The target is bacterial peptide deformylase.

Target sequence: MKLPLVFYPNPKLSEASVKVDDISGVQKLCSDMIDTMEHEKGIGISAVQVGKSVRCAIISKDADESLEDHLIIINPKIFSASKEMVEEEEGCLSIPEVFGMVNRHKKIKVRYTDSSGQEQKLKATNLFARVLQHEIDHMDGVLIIDRVSEITKGKLDV

Starting minibinder: GEEALRERQREFSRSSVRSLDAALNEGDEELARRIQRERDRFYGYFGILFAYVENPGERAAYRRELEAYVRREFPDEDQDALIREGLEYAER

Predicted starting complex, target first:
């Protein structure tokens, strides 16, 4: 089911999301987040963007050719990152019509819990790494407007 | 109140994310893990303070919970300052 998005400047977007302890308890949420991401044509979505302040996100299979299906990420932690940074334009479903240049690590390694409750590790580069860092930021109450060097399109209204 | 706490939490999140990014960029995995544990502890700390604000009839209970949490999770910090400052933001 498609869920309503939470939009800037709603203060919920600035909350740090809580750790998921009951993995089976978020299965419906993850399914609804996938539907929402697909309807909104997003490449990633975090649970706080649909009003659930928990550390869960979906990464679209379109973020990397190695992905056979949408990736469910629960309780992620970046444990390694490249010194090399890449600056690219980003948008956010929760800040419509606004884009800006954001500096991200080119490569990262992430530990996370999958939808079955098992610990996983992954390596990501370029777009995949950018989307993961973007979604993990949401879990920490950080928006692209907190990181931009320059807003390239749009305007922030309070 | 809630607004003051959210502002303080946002300040902490921005600052700690910058520190984490720096540690990761230097390849200092142990520092990165230490920063992530610190972030987890502070998110728990803010969670109790939000509950304190949301439940004015239960302030004594949430104050005791905050004190127990800070004593347990922040053994190397100025614990009295953390408790006092958190409650000051909650009372604003």
């Amino acid at each position: 089911m498609k869920l309503p998005l939470v939009f800037y400047p709603n203060p919920k977007l600035s909350e740090a999301s809580v750790k998921v302890d009951d993995i089976s308890g978020v299965q419906k949420l993850c399914s609804d987040m996938i539907d929402t991401m697909e309807h909104e044509k997003g490449i990633g979505i975090s649970a706080v963007q649909v009003g659930k302040s928990v550390r869960c996100a979906i990464i679209s299979k379109d973020a990397d050719e190695s992905l056979e299906d949408h990736l469910i990420i629960i309780n992620p932690k970046i444990f390694s990152a490249s010194k090399e940074m890449v600056e690219e334009e980003e948008g956010c479903l929760s800040i419509p019509e606004v884009f800006g240049m954001v500096n991200r690590h080119k490569k990262i390694k992430v530990r996370y819990t999958d939808s079955s409750g098992q610990e996983q590790k992954l390596k990501a580069t370029n777009l995949f790494a950018r989307v993961l860092q973007h979604e993990i930021d949401h879990m920490d109450g950080v928006l692209i407007i907190d990181r931009v060097s320059e807003i390239t399109k749009g305007k922030l209204d309070v | 109140g809630e607004e003051a706490l959210r502002e303080r939490q946002r300040e902490f999140s921005r600052s700690s994310v910058r520190s984490l990014d720096a540690a990761l960029n230097e390849g200092d995995e142990e520092l990165a893990r230490r920063i992530q544990r610190e972030r987890d502890r502070f998110y728990g700390y803010f969670g109790i303070l939000f509950a304190y604000v949301e439940n004015p009839g239960e302030r004594a209970a949430y104050r005791r919970e905050l004190e127990a949490y800070v004593r347990r999770e922040f053994p190397d910090e100025d614990q009295d300052a953390l408790i006092r400052e958190g409650l000051e933001y909650a009372e604003r």

Every structure and every effect on binding described here comes from a computer prediction, and none has been measured.

What is the call on E26->Y in the binder: keep, cut, or indifferent? Cut; predicted binding worsens. E26, on helix 1, only grazes the target's K83, and with tyrosine there the binder has no reliable placement on the target. Losing a negative charge near that lysine may matter, though so slight a contact explains little. The starting design remains the template, the best design so far, on which each new mutant is built.

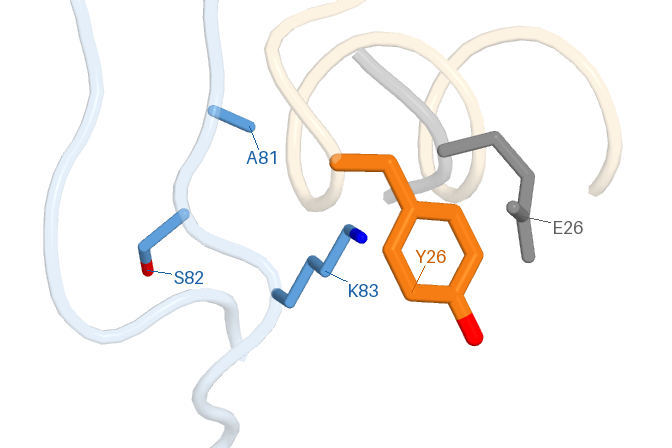
E26->Y is overlaid on the template's pose near the target's A81, S82 and K83, with the old side chain gray, the new one orange and target residues blue. Each close-up shows one of several predicted models, with close polar atoms joined by dashes; a bond that most other predictions lack is treated as absent in the text.

Which direction does predicted binding move with D40->W? Downward. D40, on the binder's helix 2, forms a salt bridge with the target's K77. Tryptophan offers a large neutral ring in place of the carboxylate, which probably explains why the mutant's docking becomes uncertain.

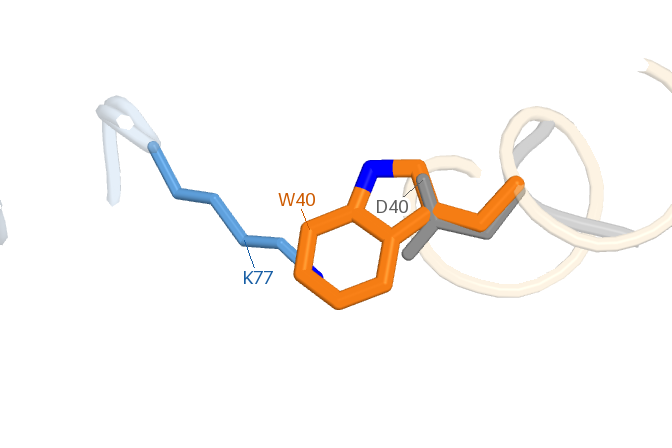
D40->W is shown on the template's pose beside the target's K77.

What does S13->P do to the binder's expected affinity? It lowers it. S13, on helix 1, makes a hydrogen bond to the backbone of the target's D140, whereas the mutant finds no dependable position. Proline removes the hydroxyl and also tends to disrupt a helix, so either effect could be responsible.

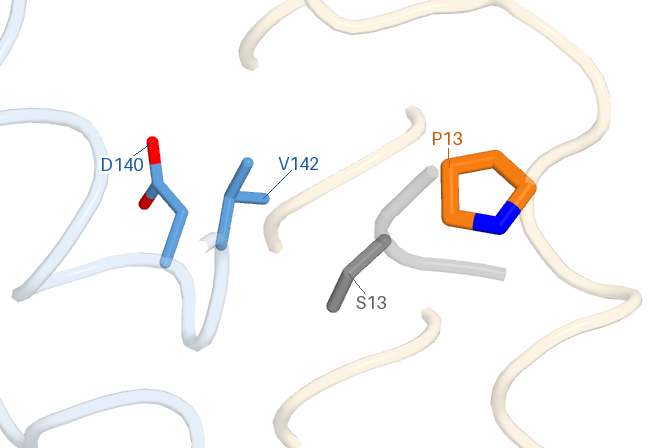
S13->P is laid onto the template's pose near the target's D140 and V142.

What is the impact of R14->Y on modelled binding strength? It decreases. R14 reaches from helix 1 to pair with the target's acidic D146. Tyrosine cannot supply that positive charge, a likely reason why the two proteins no longer meet in a well-defined way.

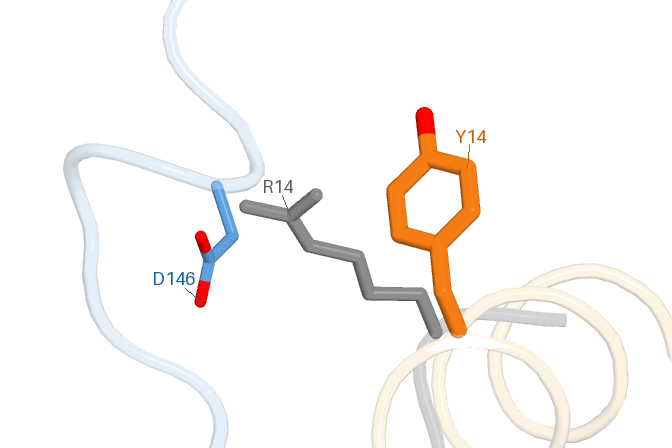
R14->Y appears on the template's pose with the target's D146.

Keep, cut, or indifferent for V17->L? Cut; computed binding worsens. V17, on helix 1, lightly brushes the target's D140, V142 and R147, and the leucine mutant cannot be placed with confidence. Both side chains are hydrophobic, so the trouble may be that the longer one does not fit.

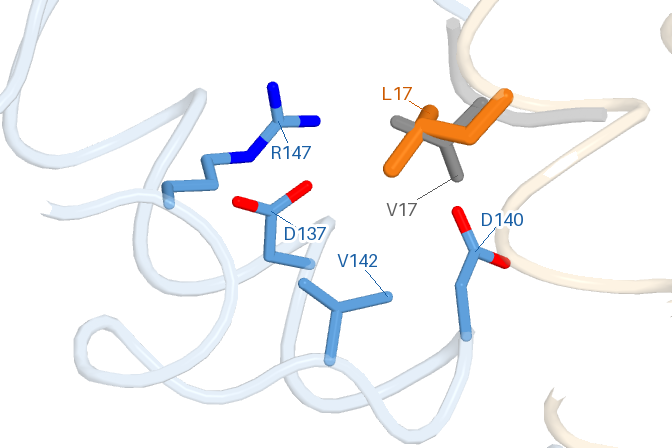
V17->L is shown among the target's D137, D140, V142 and R147.

Which way does R6->D send predicted binding? Down. R6, early in helix 1, lies against the target's E15 and forms a salt bridge with it. Aspartate is shorter and would turn attraction into repulsion, a plausible cause of the mutant's doubtful docking.

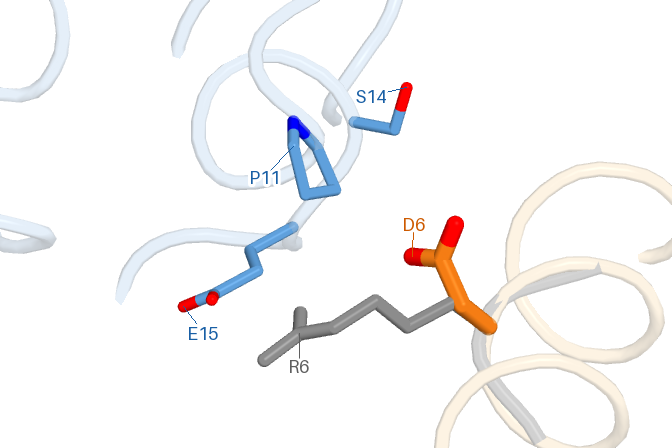
R6->D is overlaid on the template's pose by the target's P11, S14 and E15.

What does D40->E do to modelled affinity? It reduces it. Glutamate keeps the charge that pairs this helix 2 position with the target's K77, yet no convincing complex emerges. Reach appears to matter too, since one extra methylene may put the carboxylate out of position.

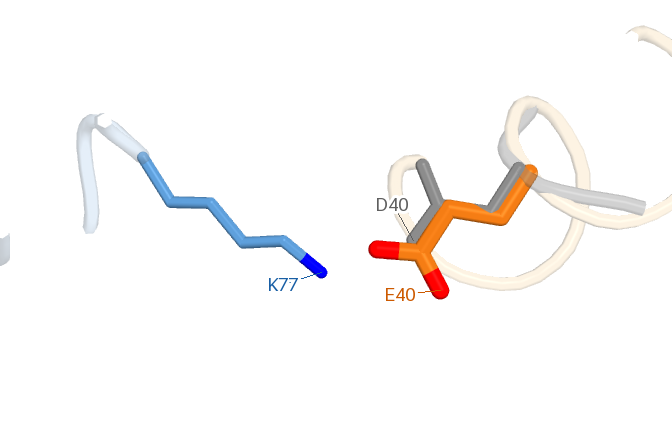
D40->E is drawn on the template's pose next to the target's K77.

How does D21->M affect expected binding strength? It weakens it. D21, on helix 1, makes a salt bridge with the target's R147. Methionine leaves the binder without a settled placement, presumably because a nonpolar side chain cannot balance the arginine's charge.

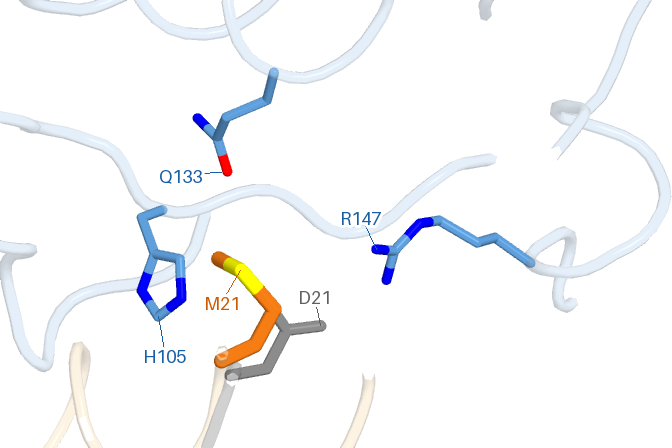
D21->M is set on the template's pose near the target's H105, Q133 and R147.

What is the call on N25->R? Keep; predicted binding improves greatly, and this mutant becomes the template. N25, late in helix 1, rests against the target's K83, while the arginine only skims K83 and H105. The larger change is that the whole binder shifts. On helix 2, E29 now touches and hydrogen-bonds to the target's S80, and R33 settles against the target's F79, although Y43 leaves the target's A16. The gain seems to come from this new seating more than from any contact the arginine makes.

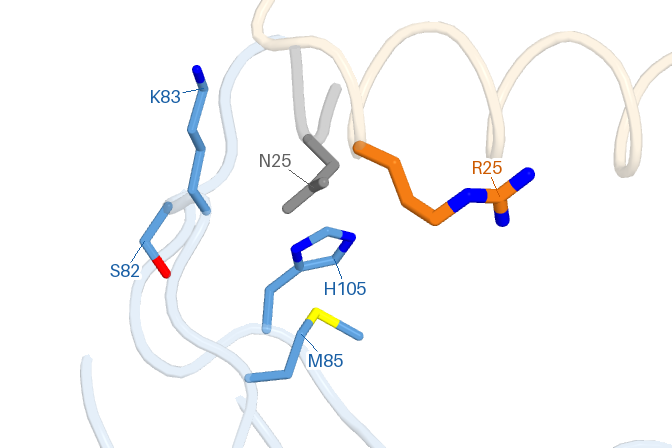
N25->R is shown with the target's S82, K83, M85 and H105.

Which direction does computed binding move with R14->Y on this new template? Sharply downward. The binder's R14 still pairs with the target's D146 after the shift, and tyrosine again leaves the docking unresolved. Seeing this in both backgrounds suggests that the salt bridge is an anchor.

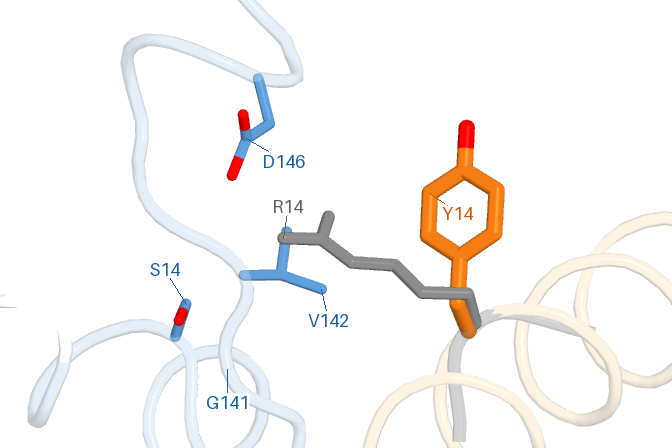
R14->Y is overlaid on the template's pose by the target's S14, G141, V142 and D146.

What does R33->E do to predicted affinity? It raises it, and the swap is carried forward. R33, on helix 2, lies against the target's F79 but brings its positive charge close to the target's R111. Glutamate instead forms salt bridges with both R111 and K77 of the target, and exchanging repulsion for attraction is the likely benefit. Elsewhere, the binder's D40 gains a salt bridge to the target's R55, and Y43 meets the target's A16 and D140, while L24 and E29 stop packing against the target's S80.

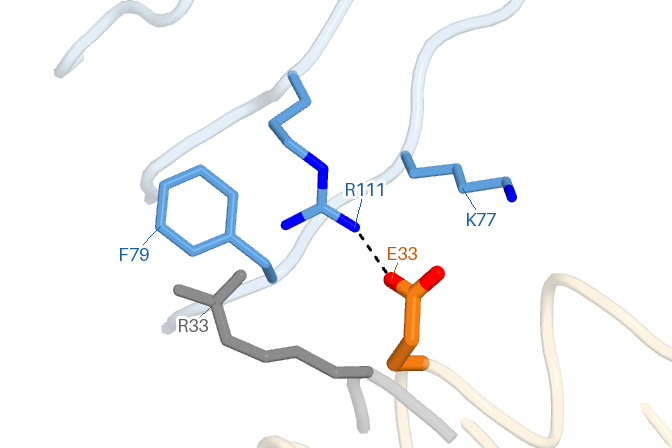
R33->E appears beside the target's K77, F79 and R111.

What is the impact of Q9->W on computed binding strength? It decreases. Q9, on helix 1, sits against the target's E15 and A16. Tryptophan covers A16 and S17 instead and hydrogen-bonds to the A16 backbone. The binder regains its packing on the target's S80, but V17, E29 and E33 lose their respective contacts with the target's V142, F79 and K77. The bulky ring may fit locally at the expense of the wider interface.

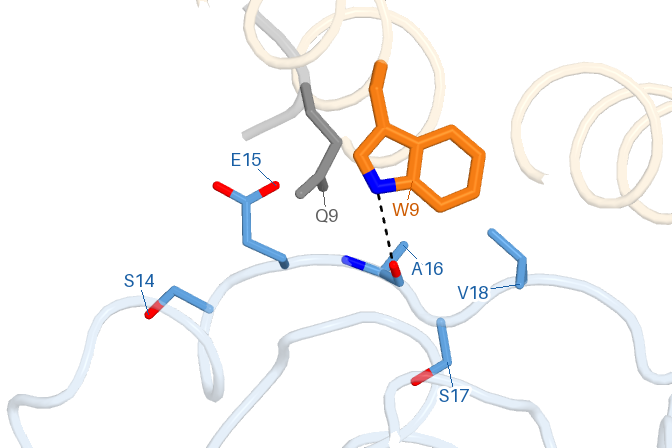
Q9->W is shown along the target's S14, E15, A16, S17 and V18.

Keep, cut, or indifferent for D40->L? Cut; modelled binding is far worse. In this template the binder's D40 bridges to both R55 and K77 of the target. Leucine has a similar branched shape but no charge, and the mutant has no trustworthy placement. Together with the tryptophan and glutamate results, this points to a need for a short acid.

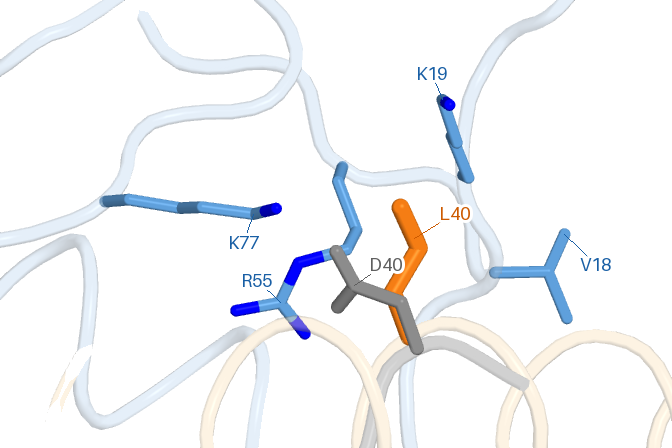
D40->L is laid onto the template's pose near the target's V18, K19, R55 and K77.

Which way does expected binding move with D21->E? Downward. The glutamate preserves the salt bridge to the target's R147, but other contacts rearrange. The binder's L24 picks up the target's F79 and S80, and Y43 picks up the target's V18. Meanwhile V17 leaves the target's V142, and E33 and D40 lose their respective bridges to the target's K77 and R55. Accommodating the longer acid probably nudges the binder off its better seat.

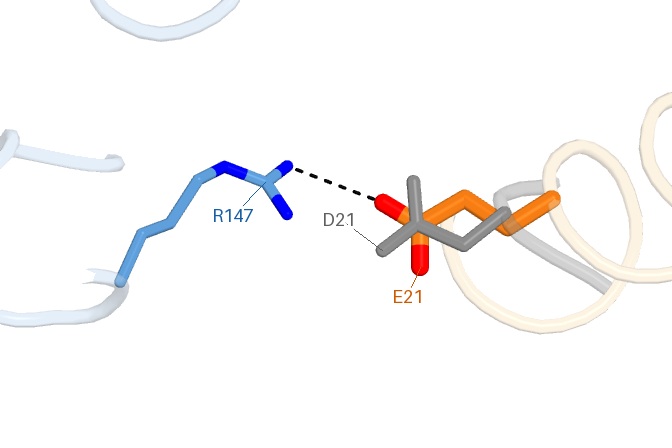
D21->E is drawn with the target's R147.

What does D21->N do to the binder's predicted affinity? It lowers it greatly. Asparagine is nearly the size of aspartate but cannot form a salt bridge with the target's R147, and the complex becomes ill-defined. Both neutral replacements here unsettle the docking, while the longer acid docks but still falls short, so charge seems to come first and length second.

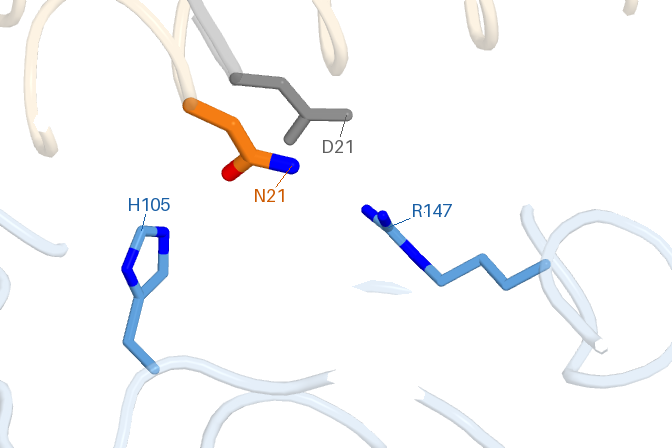
D21->N is shown near the target's H105 and R147.

How does R39->M affect modelled binding strength? It increases it, and this mutant takes over as the template. R39, on helix 2, forms a salt bridge with the target's D140 but also lies close to the target's positive R55. Methionine makes only glancing contact with D140. The binder also gives up the hydrogen bond from S13 to the target's D140 backbone, along with the bridges from E33 to the target's K77 and from its own D40 to the target's R55. These losses cannot explain a gain, so relief of the repulsion with R55 is the more plausible cause.

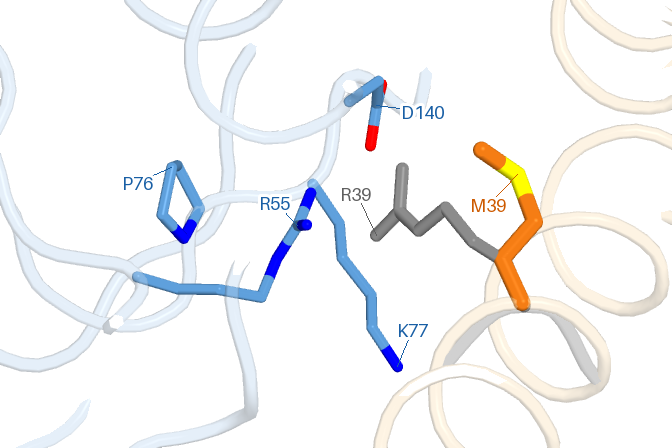
R39->M appears among the target's R55, P76, K77 and D140.

What is the call on R25->A? Indifferent; predicted binding is about flat, and the template keeps its arginine. Both side chains scarcely reach the target's K83 and H105, and the mutant adds a hydrogen bond from the binder's R10 to the target's S14. The arginine's length and charge therefore look dispensable here. The earlier gain may have come from removing asparagine, which suits a helix less well than either arginine or alanine.

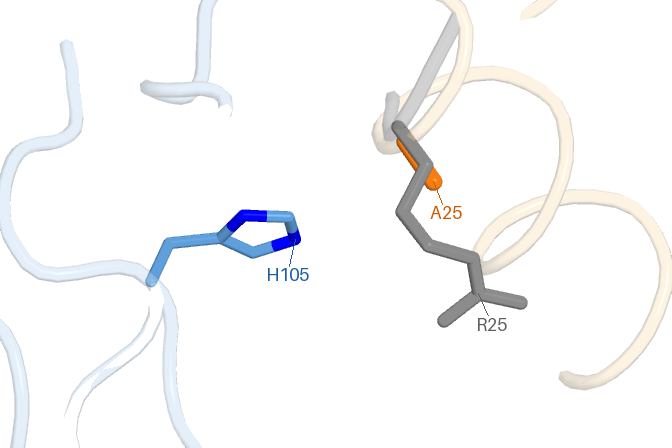
R25->A is shown beside the target's H105.

The best design overall carries N25->R + R33->E + R39->M. Its interface is modelled with confidence, and it is predicted to bind far better than the start.

Final sequence: GEEALRERQREFSRSSVRSLDAALREGDEELAERIQREMDRFYGYFGILFAYVENPGERAAYRRELEAYVRREFPDEDQDALIREGLEYAER

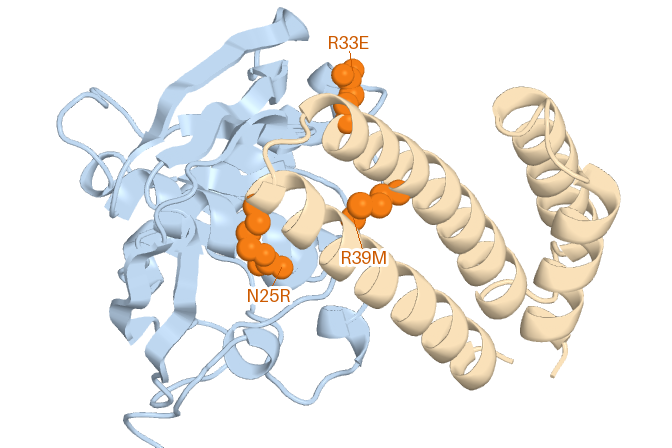
The whole final complex is shown with the target pale blue, the binder pale orange and the side chains that differ from the start as orange spheres.

Against this target, the predictions favor closely matched charges. On helix 1, the binder does best with arginine at position 6 facing the target's E15, arginine at 14 facing D146, and aspartate at 21 facing R147. On helix 2, the preferences are aspartate at 40 for the target's K77, glutamate at 33 near R111, and an uncharged methionine at 39 near R55. Binder position 17 favors compact valine against the target's D140 and V142, and position 25 accepts a helix-friendly arginine or alanine.

Packing and hydrogen bonds complete the modelled interface. The binder's Q9 lies on the target's E15 and A16, L24 on I78 and A81, E29 on F79, Q36 on K77 and the I78 backbone, and Y43 on A16, R55 and D140. Of these binder residues only Q9 is varied, so the case for the others rests on the structure alone.

The predictions argue against neutralizing or lengthening the binder's aspartates at 21 and 40, replacing its arginines at 6 and 14 with an acid or a neutral ring respectively, and putting positive charge beside the target's R55 or R111. They also disfavor proline at 13 and extra bulk at 9, 17 or 26. A contact can be worth giving up when the residue that makes it also sits next to a like charge.